# Mutations in a minibinder against an Azospirillum DUF1937 family protein

The target is a DUF1937 family protein from Azospirillum, or possibly one domain of it.

Target sequence: MSFWYLATPYSLYAGGIDAAFRAACEQAAILLRSGIAVLSPIAHSHPISIHGGIDPLSHAIWLKADAPFMAAANGLIVCKLPGWTESYGVAEEIKAFEAMGKRVHYMQPGVVPAALLPDPEVLTATTCPLEMLG

Starting binder sequence: PTLIAELVDDLREAAEEDNLAEVIIWAVFAAGAIADDPNADPDDIRDFLTIIRDFAERRRRQQ

Here is the predicted structure of the unmutated complex.
């Protein structure tokens, strides 16, 4: 079982951290619907901070929460939401994944990276529905 | 405790557990925090560097 770590901007996102949370969830859902297992650290941490009473900007708490997931992930997907180039968190995640020798893929919002899609050859070879309906 | 001191403690823990992936993650985070803080405590910087050196030497011996 493997998954990708989804990097999106948070603290400086236009519209605030709730908008950043919603955007992260939307991009994660697009990837999940395409069959790509992802973990968005923002989708995980934002509701915990709000409902658990933890400062959403507490770097030490959230870095410690995130590190085991980064270590376990196959690699990183960076979604190019507005402000992603100015995001300190996204930049640090890129550096960490590159330093681990793991792959970093970039995506435009709403556009699933083709390299991550399930192998169509397996699906084509084993699923010819018209032949099976006979 | 300062952010840097906490990151160095996490790095130390990862190194003691011989967890290479987490050592790399914490080293990247700590190095960034040190680079961004002109008032970084020299003792924390020394500890950071010592942990990295000792970890790298231990892993070289294991090859």
């Amino acid at each position: 079982m493997s998954f990708w770590y989804l990097a999106t901007p948070y603290s400086l996102y236009a519209g605030g951290i709730d908008a950043a949370f919603r955007a992260a969830c939307e991009q994660a859902a697009i990837l999940l619907r395409s069959g790509i297992a992802v973990l968005s650290p923002i989708a995980h941490s934002h509701p915990i901070s709000i409902h658990g009473g933890i400062d959403p900007l507490s770097h030490a708490i959230w870095l410690k929460a995130d590190a085991p997931f980064m270590a376990a992930a196959n690699g990183l997907i960076v979604c190019k939401l507005p402000g992603w180039t100015e995001s300190y968190g996204v930049a640090e995640e890129i550096k960490a994944f590159e330093a681990m020798g793991k792959r970093v893929h970039y995506m435009q919002p709403g556009v699933v990276p083709a390299a991550l899609l399930p192998d169509p050859e397996v699906l084509t070879a084993t699923t010819c529905p018209l032949e099976m309906l006979g | 405790p300062t952010l840097i001191a906490e990151l160095v403690d996490d790095l130390r823990e990862a190194a003691e557990e011989d967890n290479l992936a987490e050592v790399i993650i914490w080293a990247v985070f700590a190095a960034g925090a040190i680079a961004d803080d002109p008032n970084a405590d020299p003792d924390d910087i020394r500890d950071f560097l010592t942990i990295i050196r000792d970890f790298a030497e231990r892993r070289r011996r294991q090859q």

None of these binders has been made or assayed, and all structures and outcomes are computed predictions.

1. The starting binder is the parent for four mutations: glutamate 6 to leucine and glutamate 13 to asparagine in helix 1, and isoleucine 25 to valine and phenylalanine 29 to tyrosine in helix 2. On the target, Glu6 grazes Ala60, Glu13 forms a salt bridge with Lys64, Ile25 lies against Ala67, Met70, Ala71 and Met100, and Phe29 meets Leu63, Met70 and Glu92. The modelled interface deteriorates sharply, and the binder has no reliable placement. Losing a charge pair or disturbing the hydrophobic contacts could be responsible, but the effects cannot be separated.

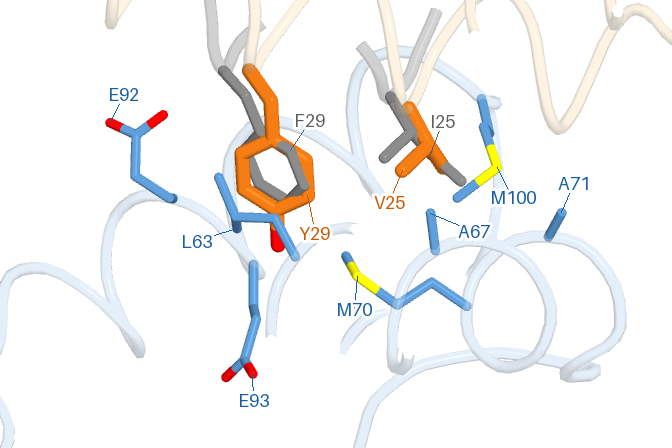
Isoleucine 25 to valine and phenylalanine 29 to tyrosine near target Leu63, Ala67, Met70, Glu92 and Met100, with old side chains gray, new ones orange and target residues blue. The close-ups each come from a single predicted structure, whose polar contacts are dashed; some don't hold up in repeat predictions, and the text doesn't count them.

2. Phenylalanine 29 to alanine, made alone, removes the ring that rests on the target's Leu63, Met70 and Glu92. Predicted binding is much weaker, with no dependable position for the binder. A methyl group probably leaves empty the space that the ring fills, which suggests that Phe29 is an anchor.

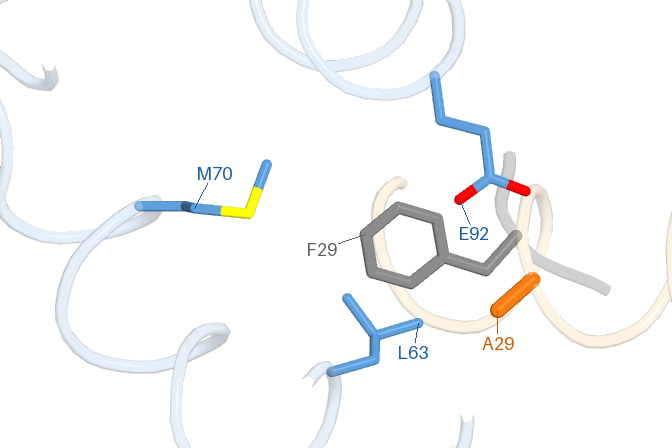
Phenylalanine 29 to alanine, with target Leu63, Met70 and Glu92.

3. The next mutation is aspartate 10 to phenylalanine, in helix 1, where the aspartate forms a salt bridge with target Lys64. The modelled interface improves greatly, and this design becomes the parent. Phe10 lies against the target's Ala60 and Lys64, while binder Glu6 settles onto Ala60 and binder Asp36 gains close contact with target Tyr88. Lysine has a long hydrocarbon stem beneath its charge, and covering that stem and the nearby alanine is probably worth more than an exposed ion pair. Binder Glu13 still offers the lysine a negative partner.

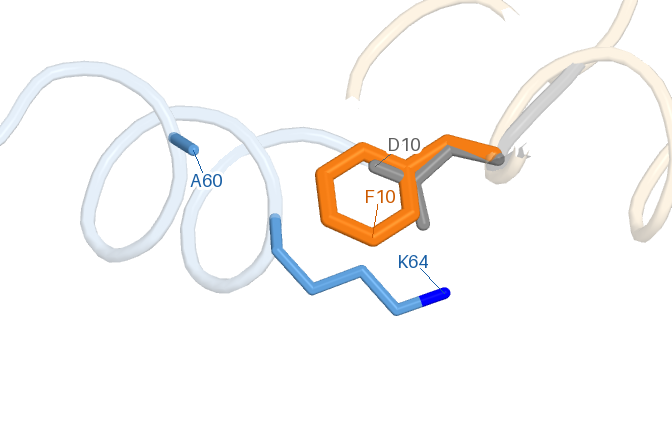
Aspartate 10 to phenylalanine, with target Ala60 and Lys64.

4. Glutamate 22 to leucine alters a helix 2 residue that only brushes the target's Ala67, Pro68 and Ala71. Predicted binding is essentially unchanged, and the parent is kept. Leu22 makes firmer contact with the two alanines, but binder Asp36 loses its close fit against target Tyr88. The gain and loss may cancel, or nonpolar contact at this edge may be worth little.

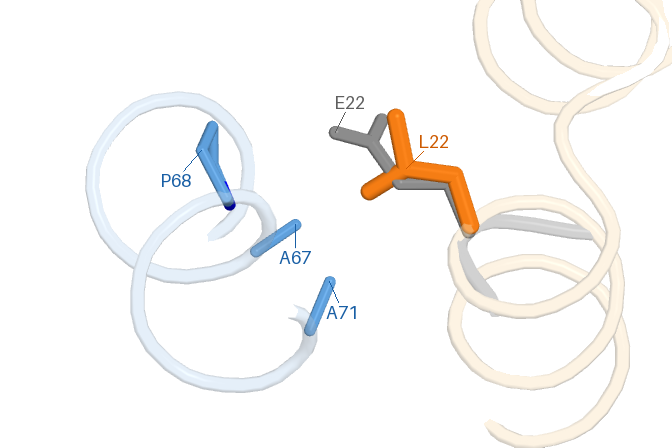
Glutamate 22 to leucine, with target Ala67, Pro68 and Ala71.

5. Glutamate 22 to arginine reverses the charge at the same position, on the fringe of target Ala67, Pro68 and Ala71. By the model, this design is far less likely to bind. Arg22 leans on Pro68 and finds no acidic partner on the target. An unpaired positive charge beside a nonpolar patch may be unfavorable, though the contacts do not explain so large a loss.

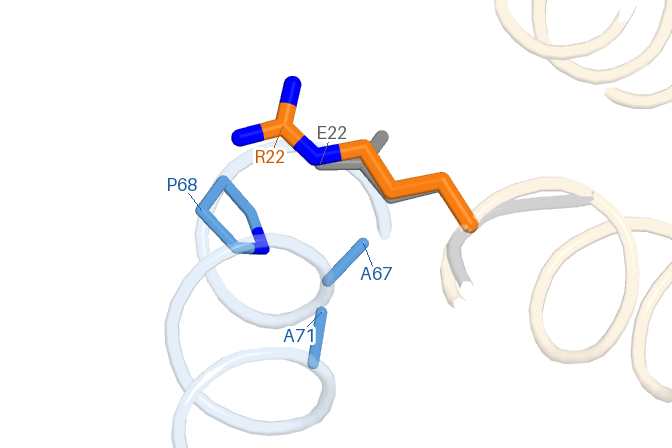
Glutamate 22 to arginine, with target Ala67, Pro68 and Ala71.

6. This design combines glutamate 6 to leucine, glutamate 13 to aspartate, isoleucine 24 to leucine and phenylalanine 29 to leucine. In the parent, Glu6 touches target Ala60, Glu13 pairs with Lys64, Ile24 covers Ala99 and Met100, and Phe29 meets Leu63, Met70 and Glu92. Predicted binding is far weaker, and the model cannot settle on an arrangement. Three of the mutations preserve chemical class while changing reach or shape, which may matter on a closely fitted surface, but none can be blamed individually.

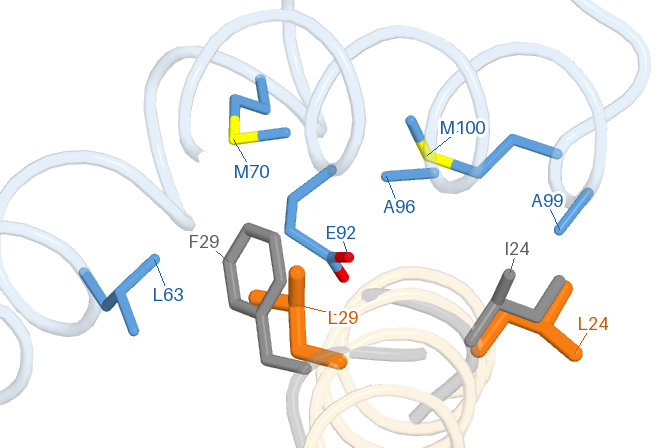
Phenylalanine 29 to leucine and isoleucine 24 to leucine, with target Leu63, Met70, Glu92, Ala99 and Met100.

7. Leucine 3 to arginine and glutamate 22 to arginine accompany valine 28 to isoleucine and phenylalanine 29 to isoleucine. On the target, Leu3 contacts His59 and Ala60, Glu22 skims Ala67, Pro68 and Ala71, Val28 sits against Lys95 and Ala96, and Phe29 occupies its site by Leu63, Met70 and Glu92. The modelled interface deteriorates severely, leaving the binder's position uncertain. Arg22 is already very costly alone, so the result says little about the other three mutations.

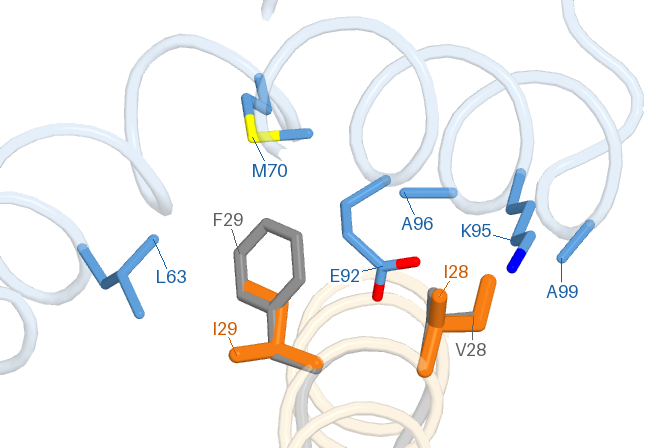
Valine 28 to isoleucine and phenylalanine 29 to isoleucine, laid onto the parent's pose, with target Leu63, Met70, Glu92, Lys95 and Ala96.

8. Glutamate 6 to asparagine shortens and neutralizes a helix 1 side chain that rests on target Ala60. The design is much less likely to bind, by the model, which finds no convincing complex. Asparagine has less hydrocarbon to lay against the alanine and is less favorable in a helix. Either could contribute, although one modest contact hardly accounts for the size of the effect.

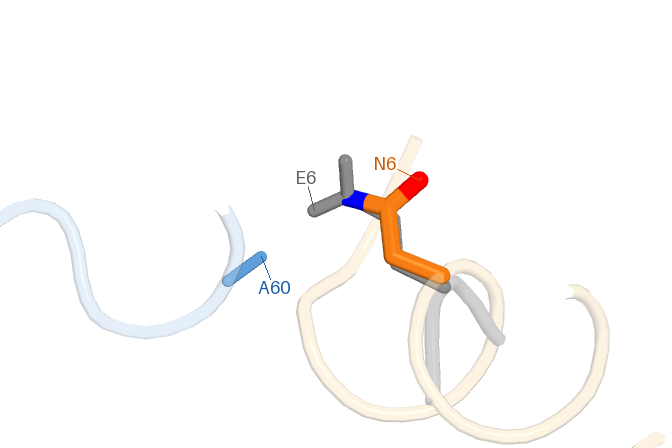
Glutamate 6 to asparagine, with target Ala60.

9. Glutamate 22 to isoleucine returns to the residue that lightly touches target Ala67, Pro68 and Ala71. Predicted binding is much weaker. Ile22 contacts both alanines, and binder Asp36 loses its close fit against target Tyr88, just as with leucine, so the contacts do not explain why the isomers differ. Isoleucine branches next to the backbone and may fit this turn of helix less comfortably.

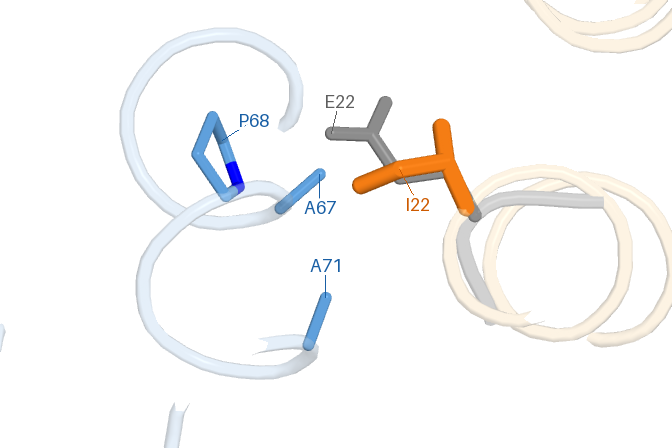
Glutamate 22 to isoleucine, with target Ala67, Pro68 and Ala71.

10. Isoleucine 25 to valine, now made alone, trims one carbon from the side chain that spans the target's Ala67, Met70, Ala71 and Met100. The modelled interface deteriorates clearly. Val25 keeps its contacts with Ala67 and the methionines but no longer reaches Ala71, so the full length of isoleucine appears necessary to fill this hydrophobic site. The loss is milder than in design 1, which suggests that the other mutations there also did harm, although the parents differ.

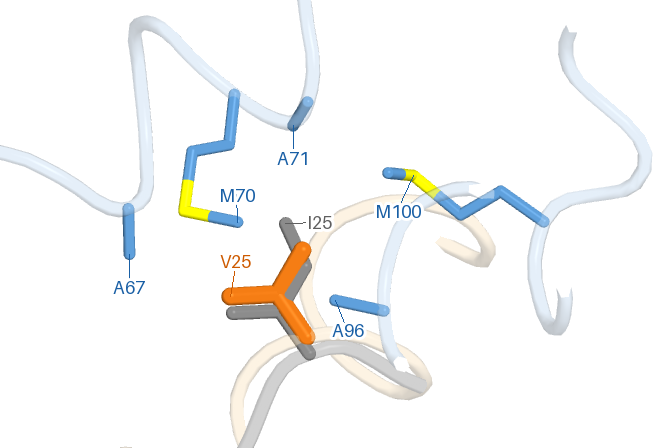
Isoleucine 25 to valine, with target Ala67, Met70, Ala71 and Met100.

11. Four mutations come together: phenylalanine 10 to histidine, isoleucine 24 to phenylalanine, tryptophan 26 to phenylalanine and phenylalanine 29 to arginine. On the target, Phe10 covers Ala60 and Lys64, Ile24 meets Ala99 and Met100, Trp26 lies along Leu63, Lys64 and Ala67, and Phe29 contacts Leu63, Met70 and Glu92. Predicted binding is far weaker, and no trustworthy complex emerges. Arginine might in principle pair with target Glu92, but it would also bring charge against leucine and methionine. That is one plausible cause among several.

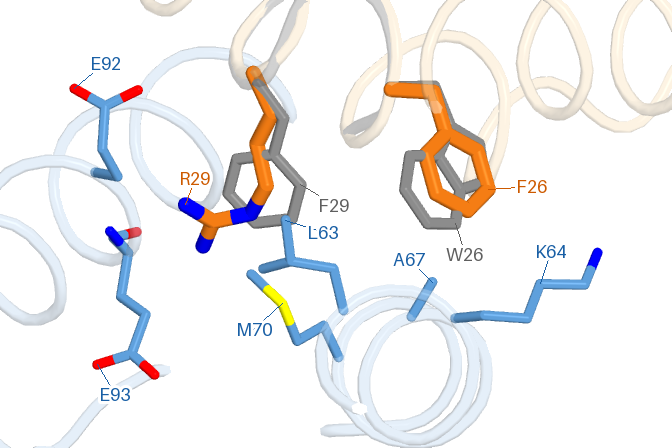
Tryptophan 26 to phenylalanine and phenylalanine 29 to arginine, laid onto the parent's pose, with target Leu63, Lys64, Ala67, Met70 and Glu92.

12. Isoleucine 24 to glutamate changes the helix 2 residue that lies on target Ala99 and Met100. The model rates this design far less likely to bind. Glu24 touches the same residues, but neither side chain can compensate a carboxylate for the water it gives up. The likely lesson is that a contact can persist while its chemistry becomes unsuitable.

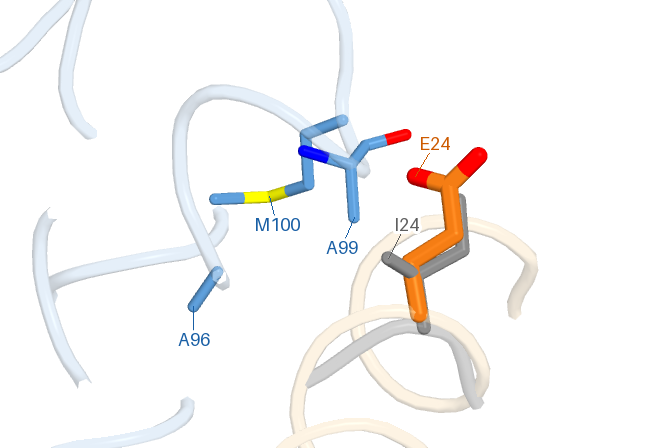
Isoleucine 24 to glutamate, with target Ala96, Ala99 and Met100.

13. Leucine 3 to glutamine and leucine 7 to methionine in helix 1 join alanine 21 to isoleucine and phenylalanine 29 to asparagine in helix 2. In the parent, Leu3 meets target His59 and Ala60, Leu7 grazes Leu63, Ala21 touches Ala71, and Phe29 rests on Leu63, Met70 and Glu92. The modelled interface deteriorates greatly, with no well-defined binding position. A small polar residue in place of Phe29 is a reasonable suspect, given the result with alanine, but it is not isolated here.

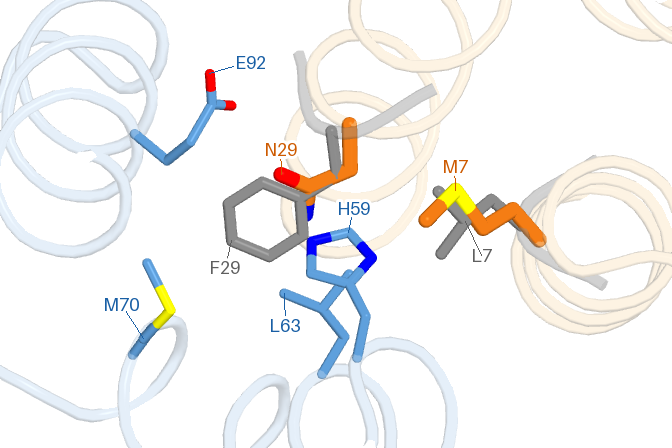
Phenylalanine 29 to asparagine and leucine 7 to methionine, with target His59, Leu63, Met70 and Glu92.

14. Glycine 32 to aspartate adds a side chain in helix 2, where the glycine's backbone forms a hydrogen bond with target Tyr88. Predicted binding is stronger, and this design becomes the parent. Asp32 forms a salt bridge with target Lys95 and also presses against Glu92, close to a like charge. Binder Ile25 loses contact with target Ala67, and binder Asp36 loses its close fit against Tyr88. The new ion pair apparently outweighs these costs, and replacing a flexible glycine may also steady the helix.

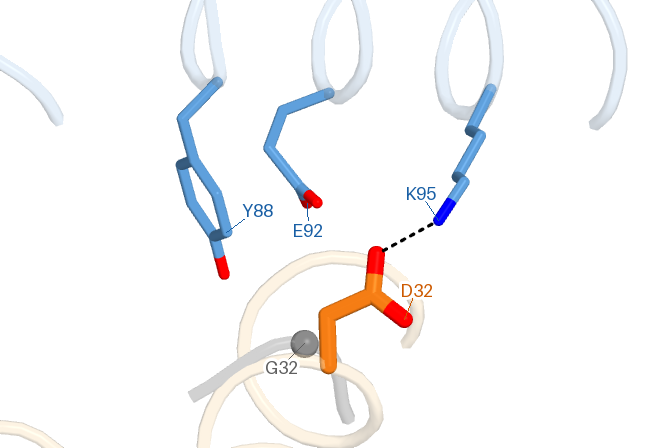
Glycine 32 to aspartate, with target Tyr88, Glu92 and Lys95.

15. The mutations are glutamate 6 to lysine, leucine 7 to lysine, phenylalanine 10 to tyrosine and glutamate 22 to aspartate. On the target, Glu6 touches Ala60, Leu7 brushes Leu63, Phe10 covers Ala60 and Lys64, and Glu22 now rests on Ala67. By the model, the design is much less likely to bind, and its placement is unresolved. Two added lysines make helix 1 more positive near target Lys64, so repulsion is possible, though the other mutations could matter as much.

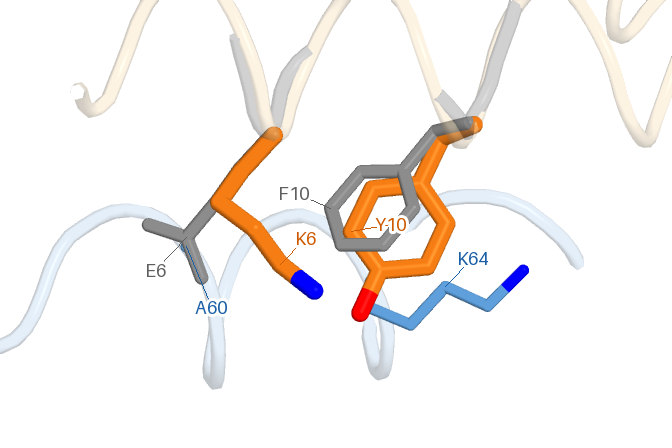
Phenylalanine 10 to tyrosine and glutamate 6 to lysine, laid onto the parent's pose, with target Ala60 and Lys64.

16. This design exchanges nonpolar residues: leucine 7 to phenylalanine, phenylalanine 10 to leucine, valine 28 to leucine and phenylalanine 29 to isoleucine. Leu7 lightly contacts target Leu63, Phe10 lies on Ala60 and Lys64, Val28 on Lys95 and Ala96, and Phe29 on Leu63, Met70 and Glu92. Predicted binding is far weaker, and the model offers no firm pose. Since all four positions stay hydrophobic, size and shape probably matter as well, though it is unclear at which position.

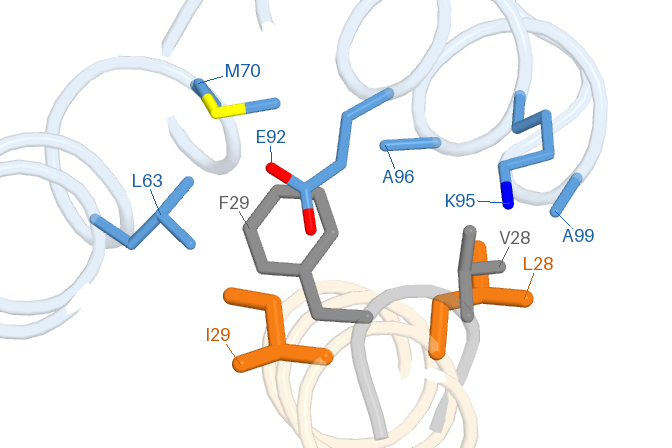
Valine 28 to leucine and phenylalanine 29 to isoleucine, with target Leu63, Met70, Glu92, Lys95 and Ala96.

17. Phenylalanine 10 to tyrosine is combined with tryptophan 26 to lysine, phenylalanine 29 to leucine and aspartate 32 to alanine. On the target, Phe10 touches Ala60 and Lys64, Trp26 touches Leu63, Lys64 and Ala67, Phe29 touches Leu63, Met70 and Glu92, and Asp32 pairs with Lys95 beside Glu92. The modelled interface deteriorates sharply, and the binder cannot be placed with confidence. The design gives up two aromatic side chains and a salt bridge while putting a positive charge near target Lys64, and any of these could contribute.

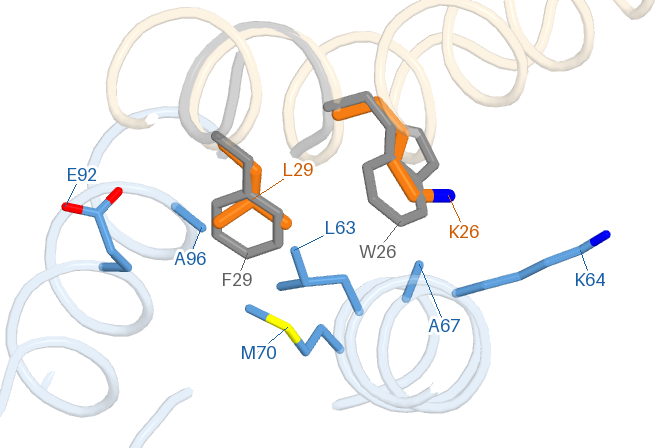
Phenylalanine 29 to leucine and tryptophan 26 to lysine, with target Leu63, Lys64, Ala67, Met70 and Glu92.

18. Alanine 21 to asparagine enlarges a helix 2 residue that touches target Ala71. Predicted binding stays about the same, so the parent is retained. Asn21 keeps that contact, forms a hydrogen bond to the backbone of Ala71 and reaches target Met100. The hydrogen bond probably replaces one with water, leaving little net gain.

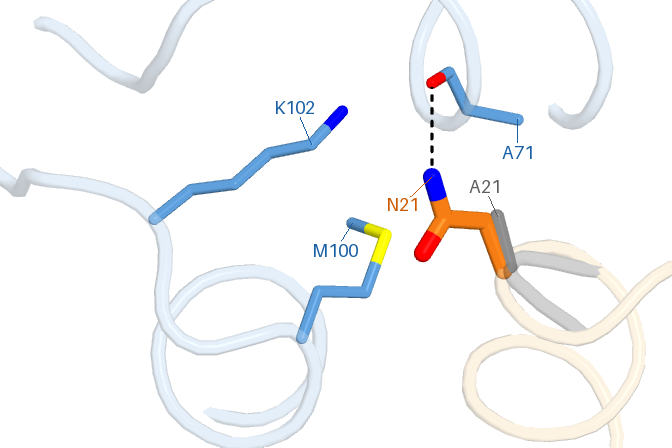
Alanine 21 to asparagine, with target Ala71, Met100 and Lys102.

19. Glutamate 6 to glutamine, alanine 21 to asparagine, tryptophan 26 to tyrosine and leucine 49 to alanine are made together. Glu6 touches target Ala60, Ala21 touches Ala71, and Trp26 lies along Leu63, Lys64 and Ala67, while Leu49, in helix 3, has no steady contact with the target. The modelled interface improves, and all four mutations are carried forward. Gln6 stays on Ala60, Asn21 again bonds to the backbone of Ala71 and touches Met100, Tyr26 keeps Leu63 and Ala67 but leaves Lys64, and Ala49 remains out of contact. Binder Ile25 regains target Ala67. Glutamine preserves the length of glutamate, and the smaller ring may let helix 2 sit more closely. Asn21 makes little difference alone, and no single mutation can be given the credit.

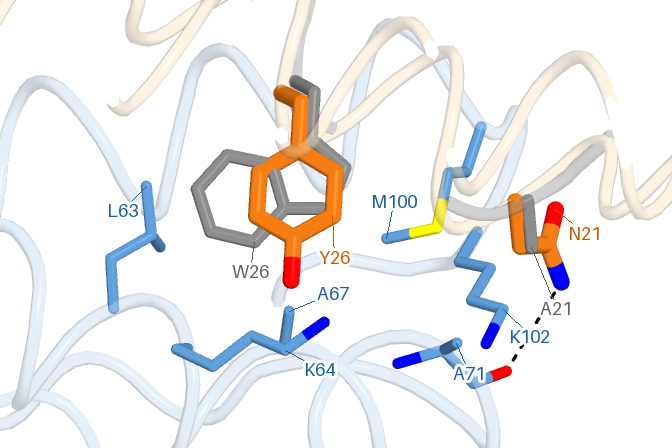
Tryptophan 26 to tyrosine and alanine 21 to asparagine, with target Leu63, Lys64, Ala67, Ala71 and Met100.

Design 19 is the best overall, with a confidently modelled interface and much stronger predicted binding than the starting binder. It carries Gln6, Phe10, Asn21, Tyr26, Asp32 and Ala49.

Final binder sequence: PTLIAQLVDFLREAAEEDNLNEVIIYAVFAADAIADDPNADPDDIRDFATIIRDFAERRRRQQ

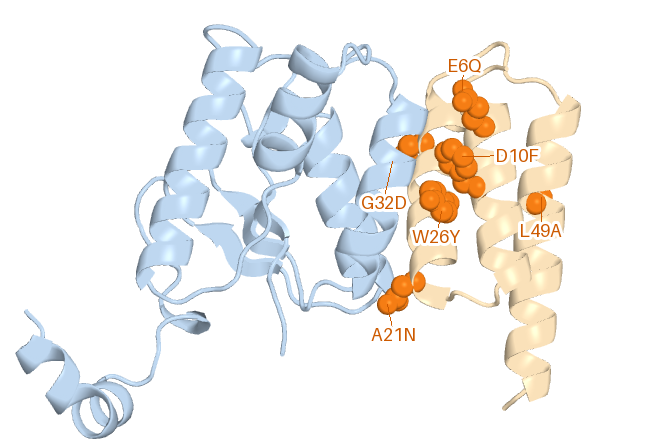
The whole final complex, with the target pale blue, the binder pale orange and the side chains that differ from the start as orange spheres.

The predictions favor a closely fitted hydrophobic face on binder helix 2. Ile24 covers target Ala99 and Met100, Ile25 fills the site formed by Ala67, Met70, Ala71 and Met100, and Phe29 lies against Leu63 and Glu92. Every design that replaces Phe29 fares much worse in the model, although only alanine is tried alone. Binder Val28, on target Lys95 and Ala96, and an aromatic residue at position 26, on Leu63 and Ala67, complete this face, but neither is varied in isolation.

On helix 1, the predictions favor phenylalanine at position 10, over target Ala60 and Lys64, supported by Leu3 and a glutamate or glutamine at position 6. Polar contacts border the hydrophobic ones: binder Glu13 pairs with target Lys64, Asp32 pairs with Lys95, and Asp36 forms a hydrogen bond with Tyr88. Position 21 accepts alanine or asparagine, and position 22 accepts glutamate or leucine.

The changes to avoid, by the model, are a small residue at binder position 29, a shorter one at 25, a carboxylate at 24, asparagine at 6, and arginine or isoleucine at 22. Added contacts alone do not ensure a predicted gain. The clearest single gains come from covering nonpolar surface with a ring and from giving a target lysine an acidic partner.